User: The target is ribonuclease III from Euryarchaeota, possibly a single domain: MQEDTDRQAAIRRFLGRPEIGRAHVPAASLAWYDAALTHRSYAHEQGDSGQYPDNERLEFLGDRVLNLVVAEILFRGSGDPEGILSARMEFARNQNLAAMIATAGIGFTDMIRVGCRQEKTPGIIAGALEAFIAALYLDAGLESAKNMVYSLFSDDILNYSTEKNYKKELQEYLQKREMPLPVYELVERDGDDHAPVFSYVVAVGDIPLGRGRGKNKGEATQEAARAALKQVKKSGGPP

The starting nanobody is: DVQLVESGGGLVQPGGSLRLSCAASESLLRINPMAWYRQGPGEQRELVAVIFLDGSTNYADSVKGRFTISRDNAKNMVYLLMSNLRPEDTAVYYCNRIRGGPWGQGTQVTVSS

Backbone model:
Amino acid sequence: MQEDTDRQAAIRRFLGRPEIGRAHVPAASLAWYDAALTHRSYAHEQGDSGQYPDNERLEFLGDRVLNLVVAEILFRGSGDPEGILSARMEFARNQNLAAMIATAGIGFTDMIRVGCRQEKTPGIIAGALEAFIAALYLDAGLESAKNMVYSLFSDDILNYSTEKNYKKELQEYLQKREMPLPVYELVERDGDDHAPVFSYVVAVGDIPLGRGRGKNKGEATQEAARAALKQVKKSGGPP
Amino acid sequence: DVQLVESGGGLVQPGGSLRLSCAASESLLRINPMAWYRQGPGEQRELVAVIFLDGSTNYADSVKGRFTISRDNAKNMVYLLMSNLRPEDTAVYYCNRIRGGPWGQGTQVTVSS
């Protein structure tokens, strides 16, 4: 179809970018890149005809390739102990990858095709990126995949601190001032059984300091701690 | 701490040669592929050459066969050897990592008779 010819040309132009450096690819390799950039919602809309394979198997492979390269960047770029390196690896999860690729300004997100009712969520973007890394690995080998990841993300990966742990920061703030430990309580649960929203309050000595919402206890309590930190730092300490 | 200092530009006749130099920090060079960019009058900045950590290189079609990028990690330098220069190569040349920014002042190359 003409649409497939135009897509193949767009993929070839994208591959010619300096971060990737694959101006000339065989047709078999182009199929891997096309699959990598095809979310299952698009493939599903095509009625399982098999003409549009999705990116899930490539995502599986690319996750491992990306983890290897991110670990190498962290190992070579710092003297951090293993526990810190492991925590920094967690920043390569879906949310951080999508943000990094969106801000890189290379038009990657526009290359992903999704079904007409599917938004390109951070998970979908990160998964497509991992799948694309796998396609590059299969097309041109590990060094080419590494070159792309280093070119796009090495500074971002090294400049990411461990995810800010507001709960730990709040605890340390209070302990330094010899105050009681923070206590987190669930105060509300909203939403569907399949998409719950939890609200937690953090208090010190019975005095509520902050409230946060999230999809699970961990997220909600981190947001509660974040809110509490803003309040105690603004007022010079809890009342 | 990213500091990039370009040098080596100047006025040269068509067919001539120049060697541009870029001083970069050791930490930048250890983990980043490096590139030369150029920006002509009224034009967008364009990538002309890339060197990756494994030493492999890529070039814009307009400079293939005439320009050579290299790096010397021991001296914390990136170079661009430009040969057989043409008037359309006239631009400010910048060194950076492939992703770009922040940018230095660059070094002016002018090719005219």
């Amino acid at each position: 179809m003409q649409e497939d010819t135009d897509r193949q040309a767009a993929i070839r132009r994208f591959l010619g970018r300096p971060e990737i450096g694959r101006a000339h690819v065989p047709a078999a390799s182009l199929a891997w890149y096309d699959a990598a950039l095809t979310h299952r919602s698009y493939a599903h809309e095509q009625g399982d005809s098999g003409q549009y394979p999705d990116n899930e198997r490539l995502e599986f492979l690319g996750d491992r390739v990306l983890n290897l390269v991110v670990a190498e960047i962290l190992f070579r770029g710092s003297g951090d102990p293993e526990g810190i390196l492991s925590a920094r690896m967690e920043f390569a999860r879906n949310q951080n990858l999508a943000a990094m690729i969106a801000t890189a300004g290379i038009g990657f997100t526009d290359m992903i095709r999704v079904g007409c009712r599917q938004e390109k969520t951070p998970g979908i973007i990160a998964g497509a990126l991992e799948a694309f890394i796998a396609a590059l690995y299969l097309d041109a080998g590990l060094e080419s995949a590494k070159n792309m990841v280093y070119s796009l993300f090495s500074d971002d990966i090294l400049n990411y601190s461990t995810e800010k742990n507001y709960k730990k920061e709040l605890q340390e703030y209070l302990q330094k001032r010899e105050m009681p430990l923070p206590v987190y309580e669930l105060v509300e649960r909203d939403g569907d059984d399949h998409a719950p929203v939890f609200s937690y309050v953090v208090a010190v000595g019975d005095i509520p300091l902050g409230r946060g919402r999230g999809k699970n206890k961990g997220e909600a309590t981190q947001e509660a701690a974040r809110a509490a930190l803003k309040q105690v730092k603004k007022s010079g300490g809890p009342p | 701490d990213v500091q990039l200092v370009e040098s080596g530009g100047g006025l040269v006749q068509p067919g001539g040669s120049l060697r541009l130099s870029c001083a970069a920090s050791e930490s930048l060079l250890r983990i980043n592929p490096m590139a030369w960019y150029r920006q002509g009058p009224g034009e967008q900045r364009e990538l002309v050459a890339v060197i990756f950590l494994d030493g492999s290189t890529n070039y814009a079609d307009s400079v293939k066969g005439r320009f050579t990028i290299s790096r010397d990690n021991a001296k914390n330098m990136v170079y661009l050897l430009m040969s057989n220069l043409r008037p359309e190569d006239t631009a400010v040349y910048y060194c950076n990592r492939i992703r770009g920014g922040p940018w230095g002042q660059g070094t002016q190359v002018t090719v005219s008779s």

How does it sit?

Expert: Every structure and outcome here is computed, not measured. Numbering runs sequentially along each chain, not by an antibody scheme.

In CDR1, Ile31 and Asn32 hydrogen-bond to target Ser154. In CDR2, Phe52 rests against target Asn147, and Asp54 lies near target Glu143. In CDR3, Arg97 and Arg99 form salt bridges with target Asp155 and Asp156, respectively.

User: Is R97K+R99S favourable for binding?

Expert: No, it is predicted unfavourable. Lys97 keeps its salt bridge, but Ser99 gives up arginine's contacts with target Ala104, Leu152 and Asp156, probably for lack of reach and charge. The starting design remains the incumbent, the best so far.

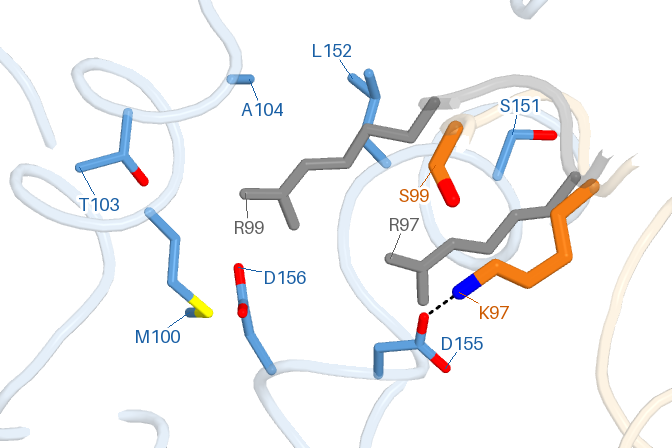
R97K+R99S beside target Asp155 and Asp156, with old side chains gray, new ones orange and target residues blue. Throughout, dashed lines are the polar contacts of just the one model drawn; the description keeps to bonds found in a majority of the models.

User: Would I31V+D54N be worth keeping?

Expert: Yes, predicted binding improves, making this the incumbent. Val31 retains isoleucine's contacts and adds target Arg76. Asn54 hydrogen-bonds to target Glu143, plausibly relieving repulsion between two acids, though either replacement could drive the gain.

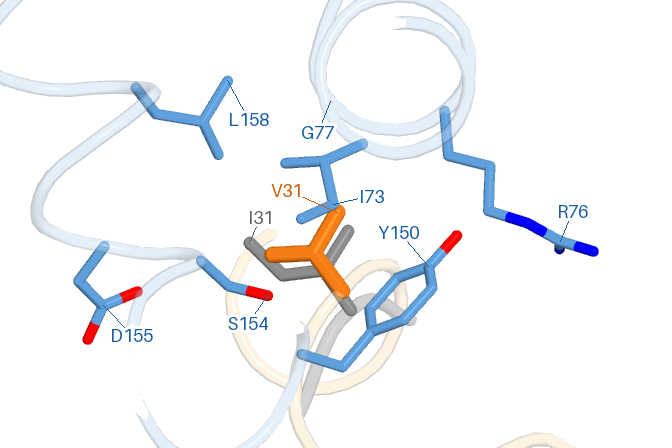
I31V beside target Arg76, Ser154 and Leu158.

User: Is the N58G mutant predicted to be the better binder?

Expert: No, predicted worse. Asn58 only grazes target Pro18 and Gly21, and glycine makes no lasting contact. So small a loss hardly explains the result.

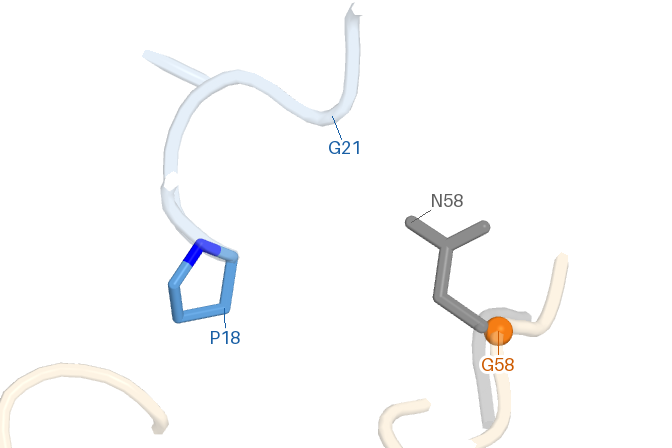
N58G beside target Pro18 and Gly21.

User: Is N32H+N58G+G101N a favourable change?

Expert: Yes, the prediction favours it, and it becomes the incumbent. His32 trades a hydrogen bond to target Asp155 for one to Ser154 and lies against both. Gly58 merely brushes target Pro18, and Asn101 has no steady partner. The histidine ring may help, but contacts also change elsewhere, and its effect is not isolated.

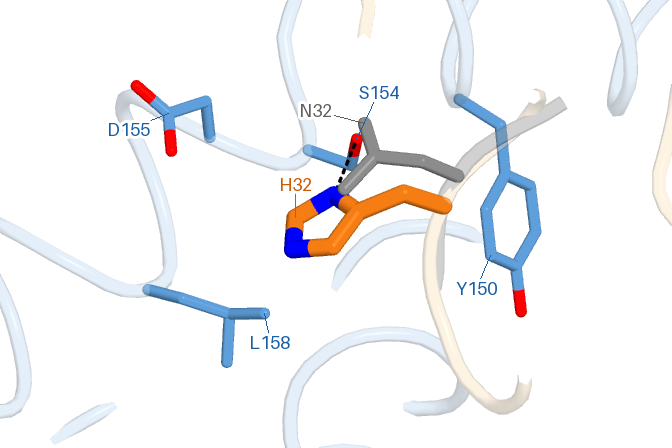
N32H beside target Ser154 and Asp155.

User: Would H32N+G58N+I98P be worth adopting?

Expert: No, modelled binding declines. Asn32 keeps the bond to target Ser154 but lacks histidine's packing, while Asn58 gains a bond to target Pro18's backbone. Pro98 still meets target Ser151, though its rigidity may strain CDR3.

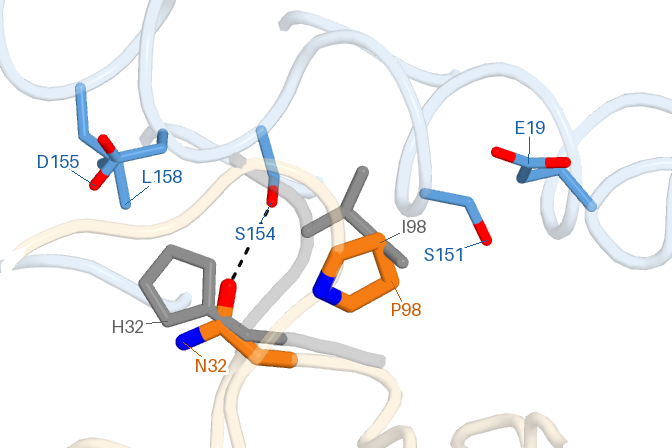
H32N+I98P beside target Ser151, Ser154 and Asp155.

User: Is F52N expected to bind better?

Expert: No, it is predicted far worse. Asn52 still touches target Asn147 but loses Glu19, and binder Leu47 and Val50 also lose contacts with that target loop. The phenyl ring seems to support the whole patch.

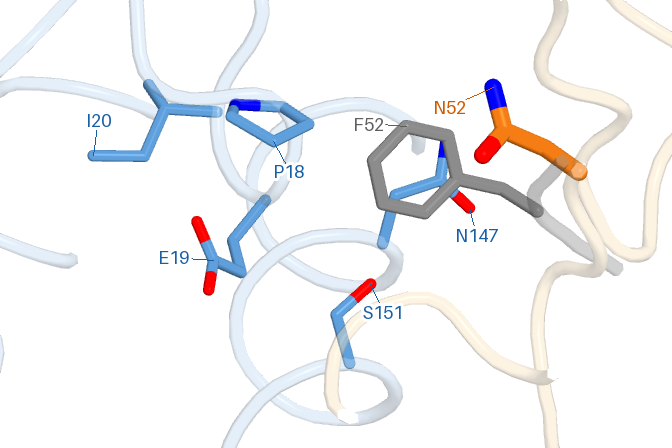
F52N beside target Glu19 and Asn147.

User: Does H32F+G58Y+I98V favour binding?

Expert: No, it is computed to be unfavourable. Phe32 packs like histidine but cannot make its hydrogen bond to target Ser154. Tyr58 gains packing against target Pro18 and Gly21, while Val98 leaves target Ser151 for Glu19. Binder Arg99 also turns to that glutamate, losing its bond to target Leu152.

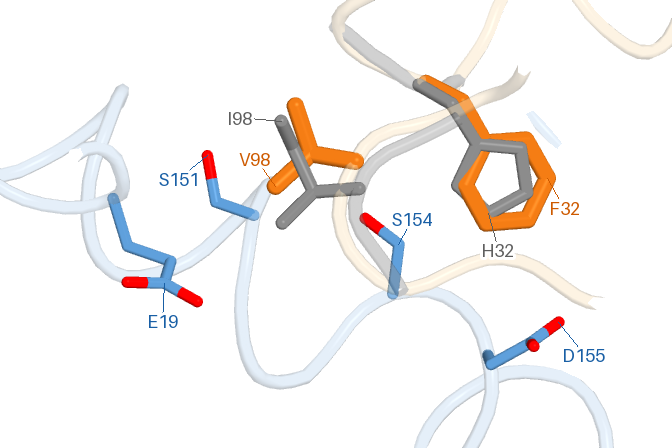
H32F+I98V near target Glu19, Ser151 and Ser154, with the old binder overlaid on the new pose.

User: Would R97G+R99S be worth keeping?

Expert: No, predicted binding falls sharply, and the mutant cannot be placed reliably. Removing both arginines that pair with target Asp155 and Asp156 probably leaves CDR3 unanchored.

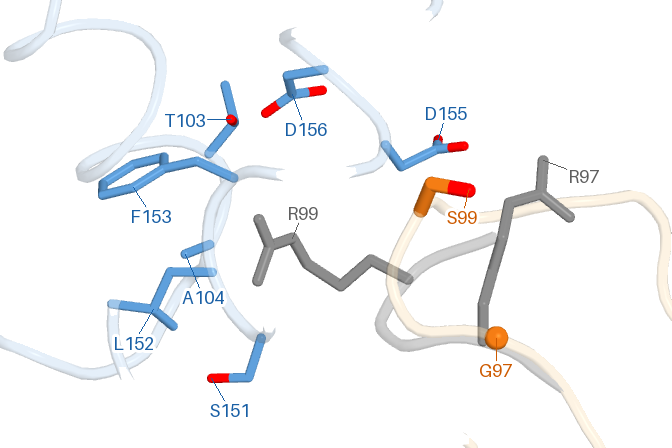
R97G+R99S overlaid on the incumbent's pose, near target Asp155 and Asp156.

User: Is V50M+G58L+Y59L the better binder?

Expert: No, predicted worse. Met50 keeps target Pro18 but loses Glu19, Leu58 reaches target Gly21, and Leu59 drops tyrosine's faint contacts. Binder Phe52 also loses target Glu19, so added bulk at 50 and 58 may disturb the fit.

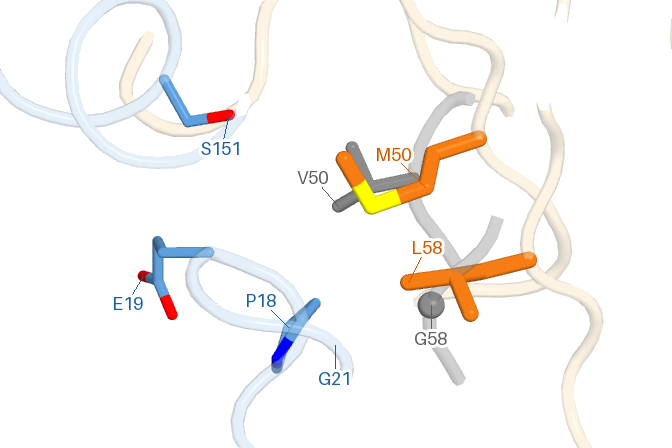
V50M+G58L beside target Pro18, Glu19 and Gly21.

User: Is R30S+N54S+R97G favourable?

Expert: No, it is predicted strongly unfavourable, with no dependable pose. In the incumbent, Arg30 bonds to target Arg76's backbone, Asn54 only skims the surface, and Arg97 pairs with target Asp155. Both mutants containing R97G fare very poorly, which implicates it without isolating it.

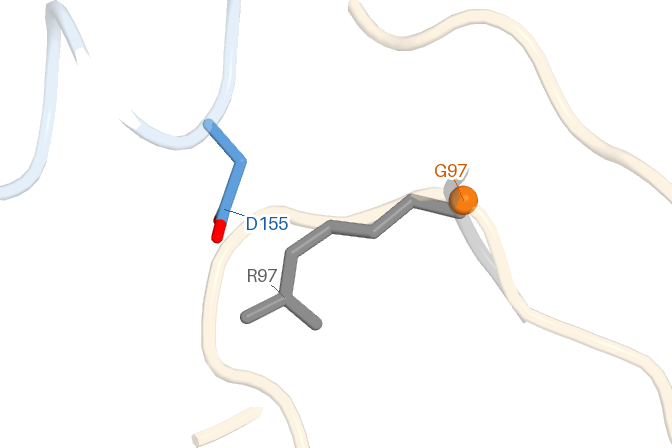
R97G overlaid on the incumbent's pose, near target Asp155.

User: Would N54F be worth adopting?

Expert: No, computed binding declines. Where asparagine lightly touches target Glu143 and Asn147, phenylalanine leans on target Arg76 and Lys146. The pose shifts and binder His32 loses its bond to target Ser154, suggesting this charged patch accommodates a large nonpolar ring poorly.

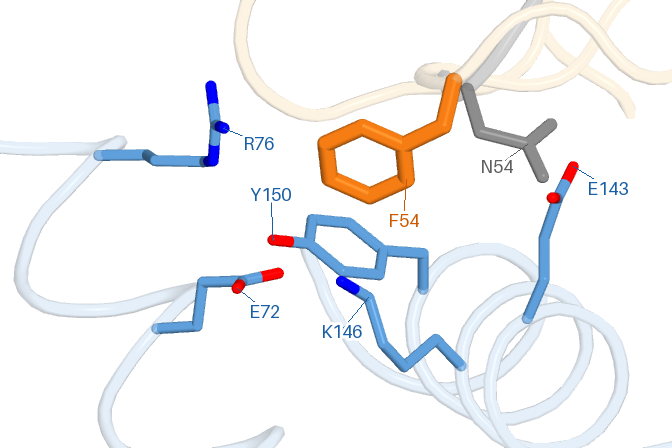
N54F near target Arg76, Glu143 and Lys146, with the old binder overlaid on the new pose.

User: Is F52L+G100S predicted to bind better?

Expert: No, predicted far worse, and no trustworthy pose emerges. Leucine may not reproduce the flat ring's fit against target Glu19 and Asn147. Gly100 hardly touches target Asp155, but serine could restrict CDR3's shape.

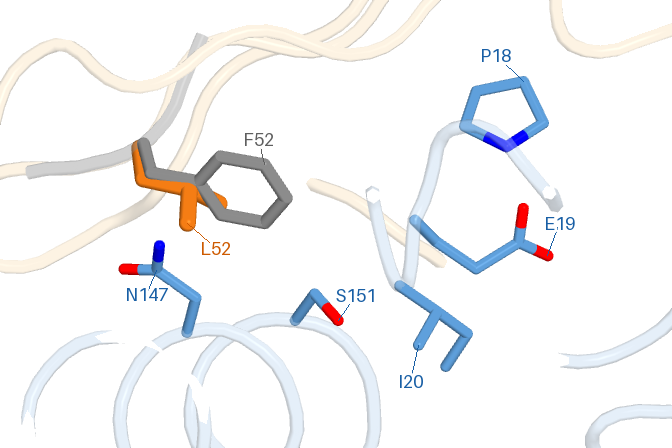
F52L overlaid on the incumbent's pose, near target Glu19 and Asn147.

User: Is R99M a favourable replacement?

Expert: No, it is modelled as unfavourable. Methionine keeps contact with target Ala104 but loses the hydrogen bond to Leu152's backbone and the salt bridge with Asp156. Length alone apparently cannot replace arginine's charged tip.

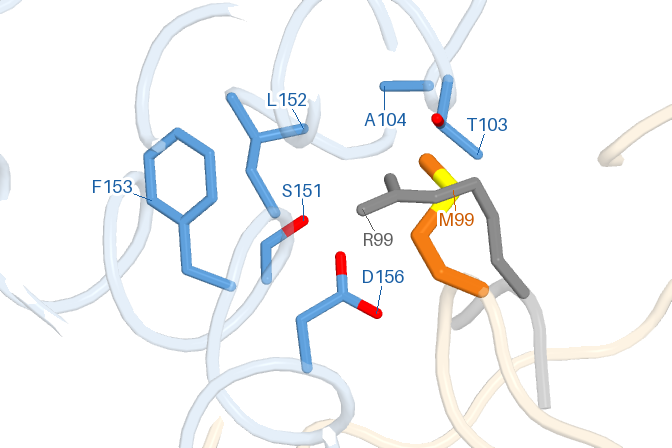
R99M beside target Ala104, Leu152 and Asp156.

User: Would V50K+F52S be worth keeping?

Expert: No, predicted binding drops steeply. The pose shifts, Lys50 lacks valine's packing against target Pro18 and Glu19, and Ser52 retains only target Asn147. Both replacements put polar groups where nonpolar ones seem to fit.

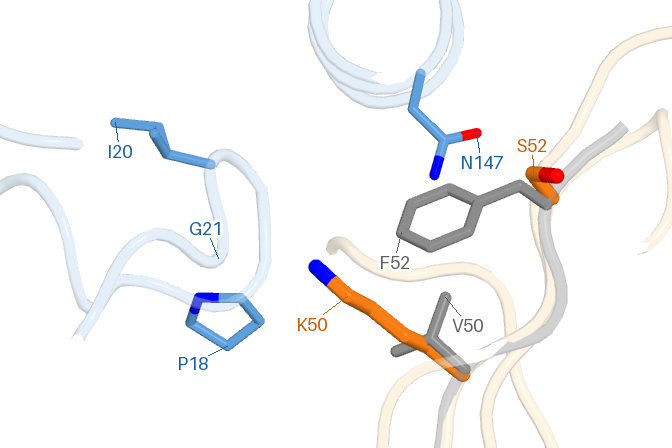
V50K+F52S near target Pro18 and Asn147, with the old binder overlaid on the new pose.

User: Is the I98T mutant the better binder?

Expert: Yes, predicted better, so it becomes the incumbent. Threonine, branched like isoleucine, still rests on target Ser151 and adds a hydrogen bond to its backbone, a likely source of the gain. Binder Phe52 also picks up target Ile20 and Ser151.

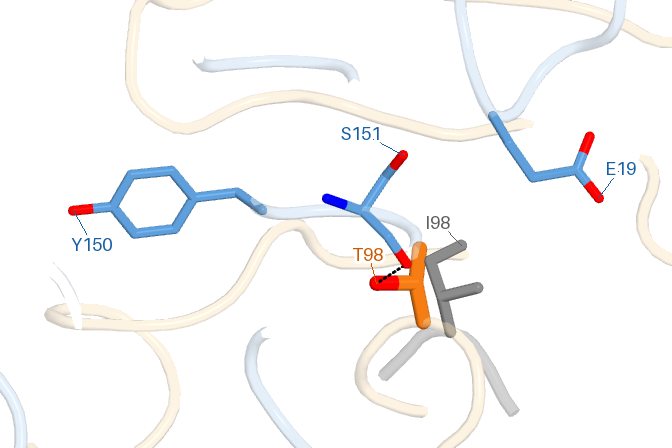
I98T beside target Ser151.

User: Is F52Y favourable for binding?

Expert: No, it is predicted strongly unfavourable. Tyrosine hydrogen-bonds to the backbone of target Pro18 and Glu19 but loses packing against Glu19 and Ile20. Accommodating the hydroxyl may cost more than those bonds return, although the contacts do not fully explain so large a drop.

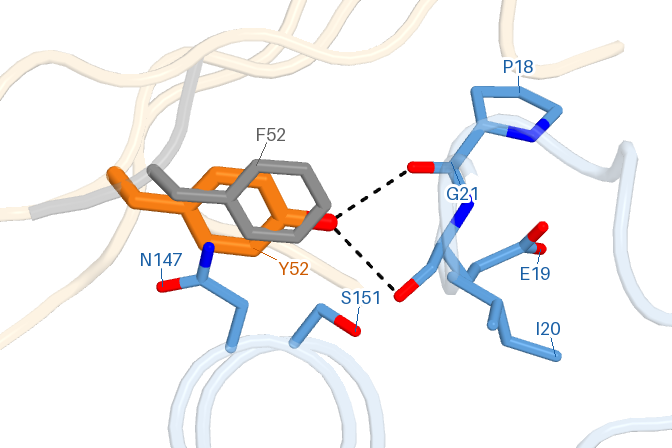
F52Y beside target Pro18, Glu19 and Ile20.

User: Which design is best overall?

Expert: The mutant carrying I31V+N32H+D54N+N58G+I98T+G101N is predicted to bind far better than the start, with a confidently modelled interface: DVQLVESGGGLVQPGGSLRLSCAASESLLRVHPMAWYRQGPGEQRELVAVIFLNGSTGYADSVKGRFTISRDNAKNMVYLLMSNLRPEDTAVYYCNRTRGNPWGQGTQVTVSS

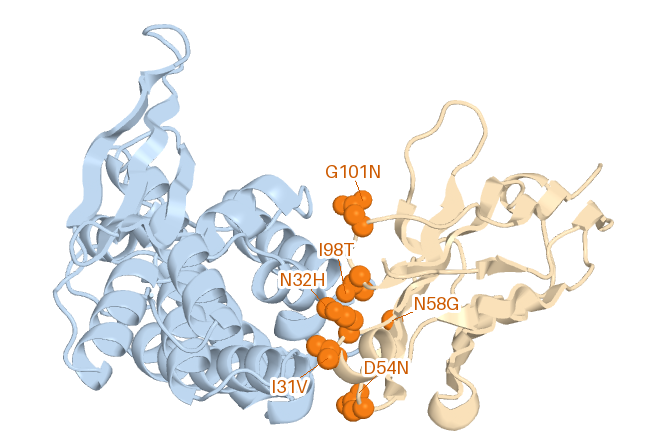
The final complex, with the target pale blue, the binder pale orange and side chains differing from the start as orange spheres.

User: What does this target want from a binder?

Expert: The predictions favour phenylalanine at binder position 52, against target Glu19, Ile20, Asn147 and Ser151. In CDR3, they favour Arg97 paired with target Asp155, plus Thr98 and Arg99 hydrogen-bonding to the target backbone at Ser151 and Leu152. Less certainly, since the evidence comes from combined replacements, they favour compact valines at 31 and 50, a ring that can hydrogen-bond at 32, and a neutral amide at 54 near target Glu143.

They disfavour removing the CDR3 arginines, putting phenylalanine at 54, and every replacement tried at 52, even tyrosine with its extra hydrogen bonds.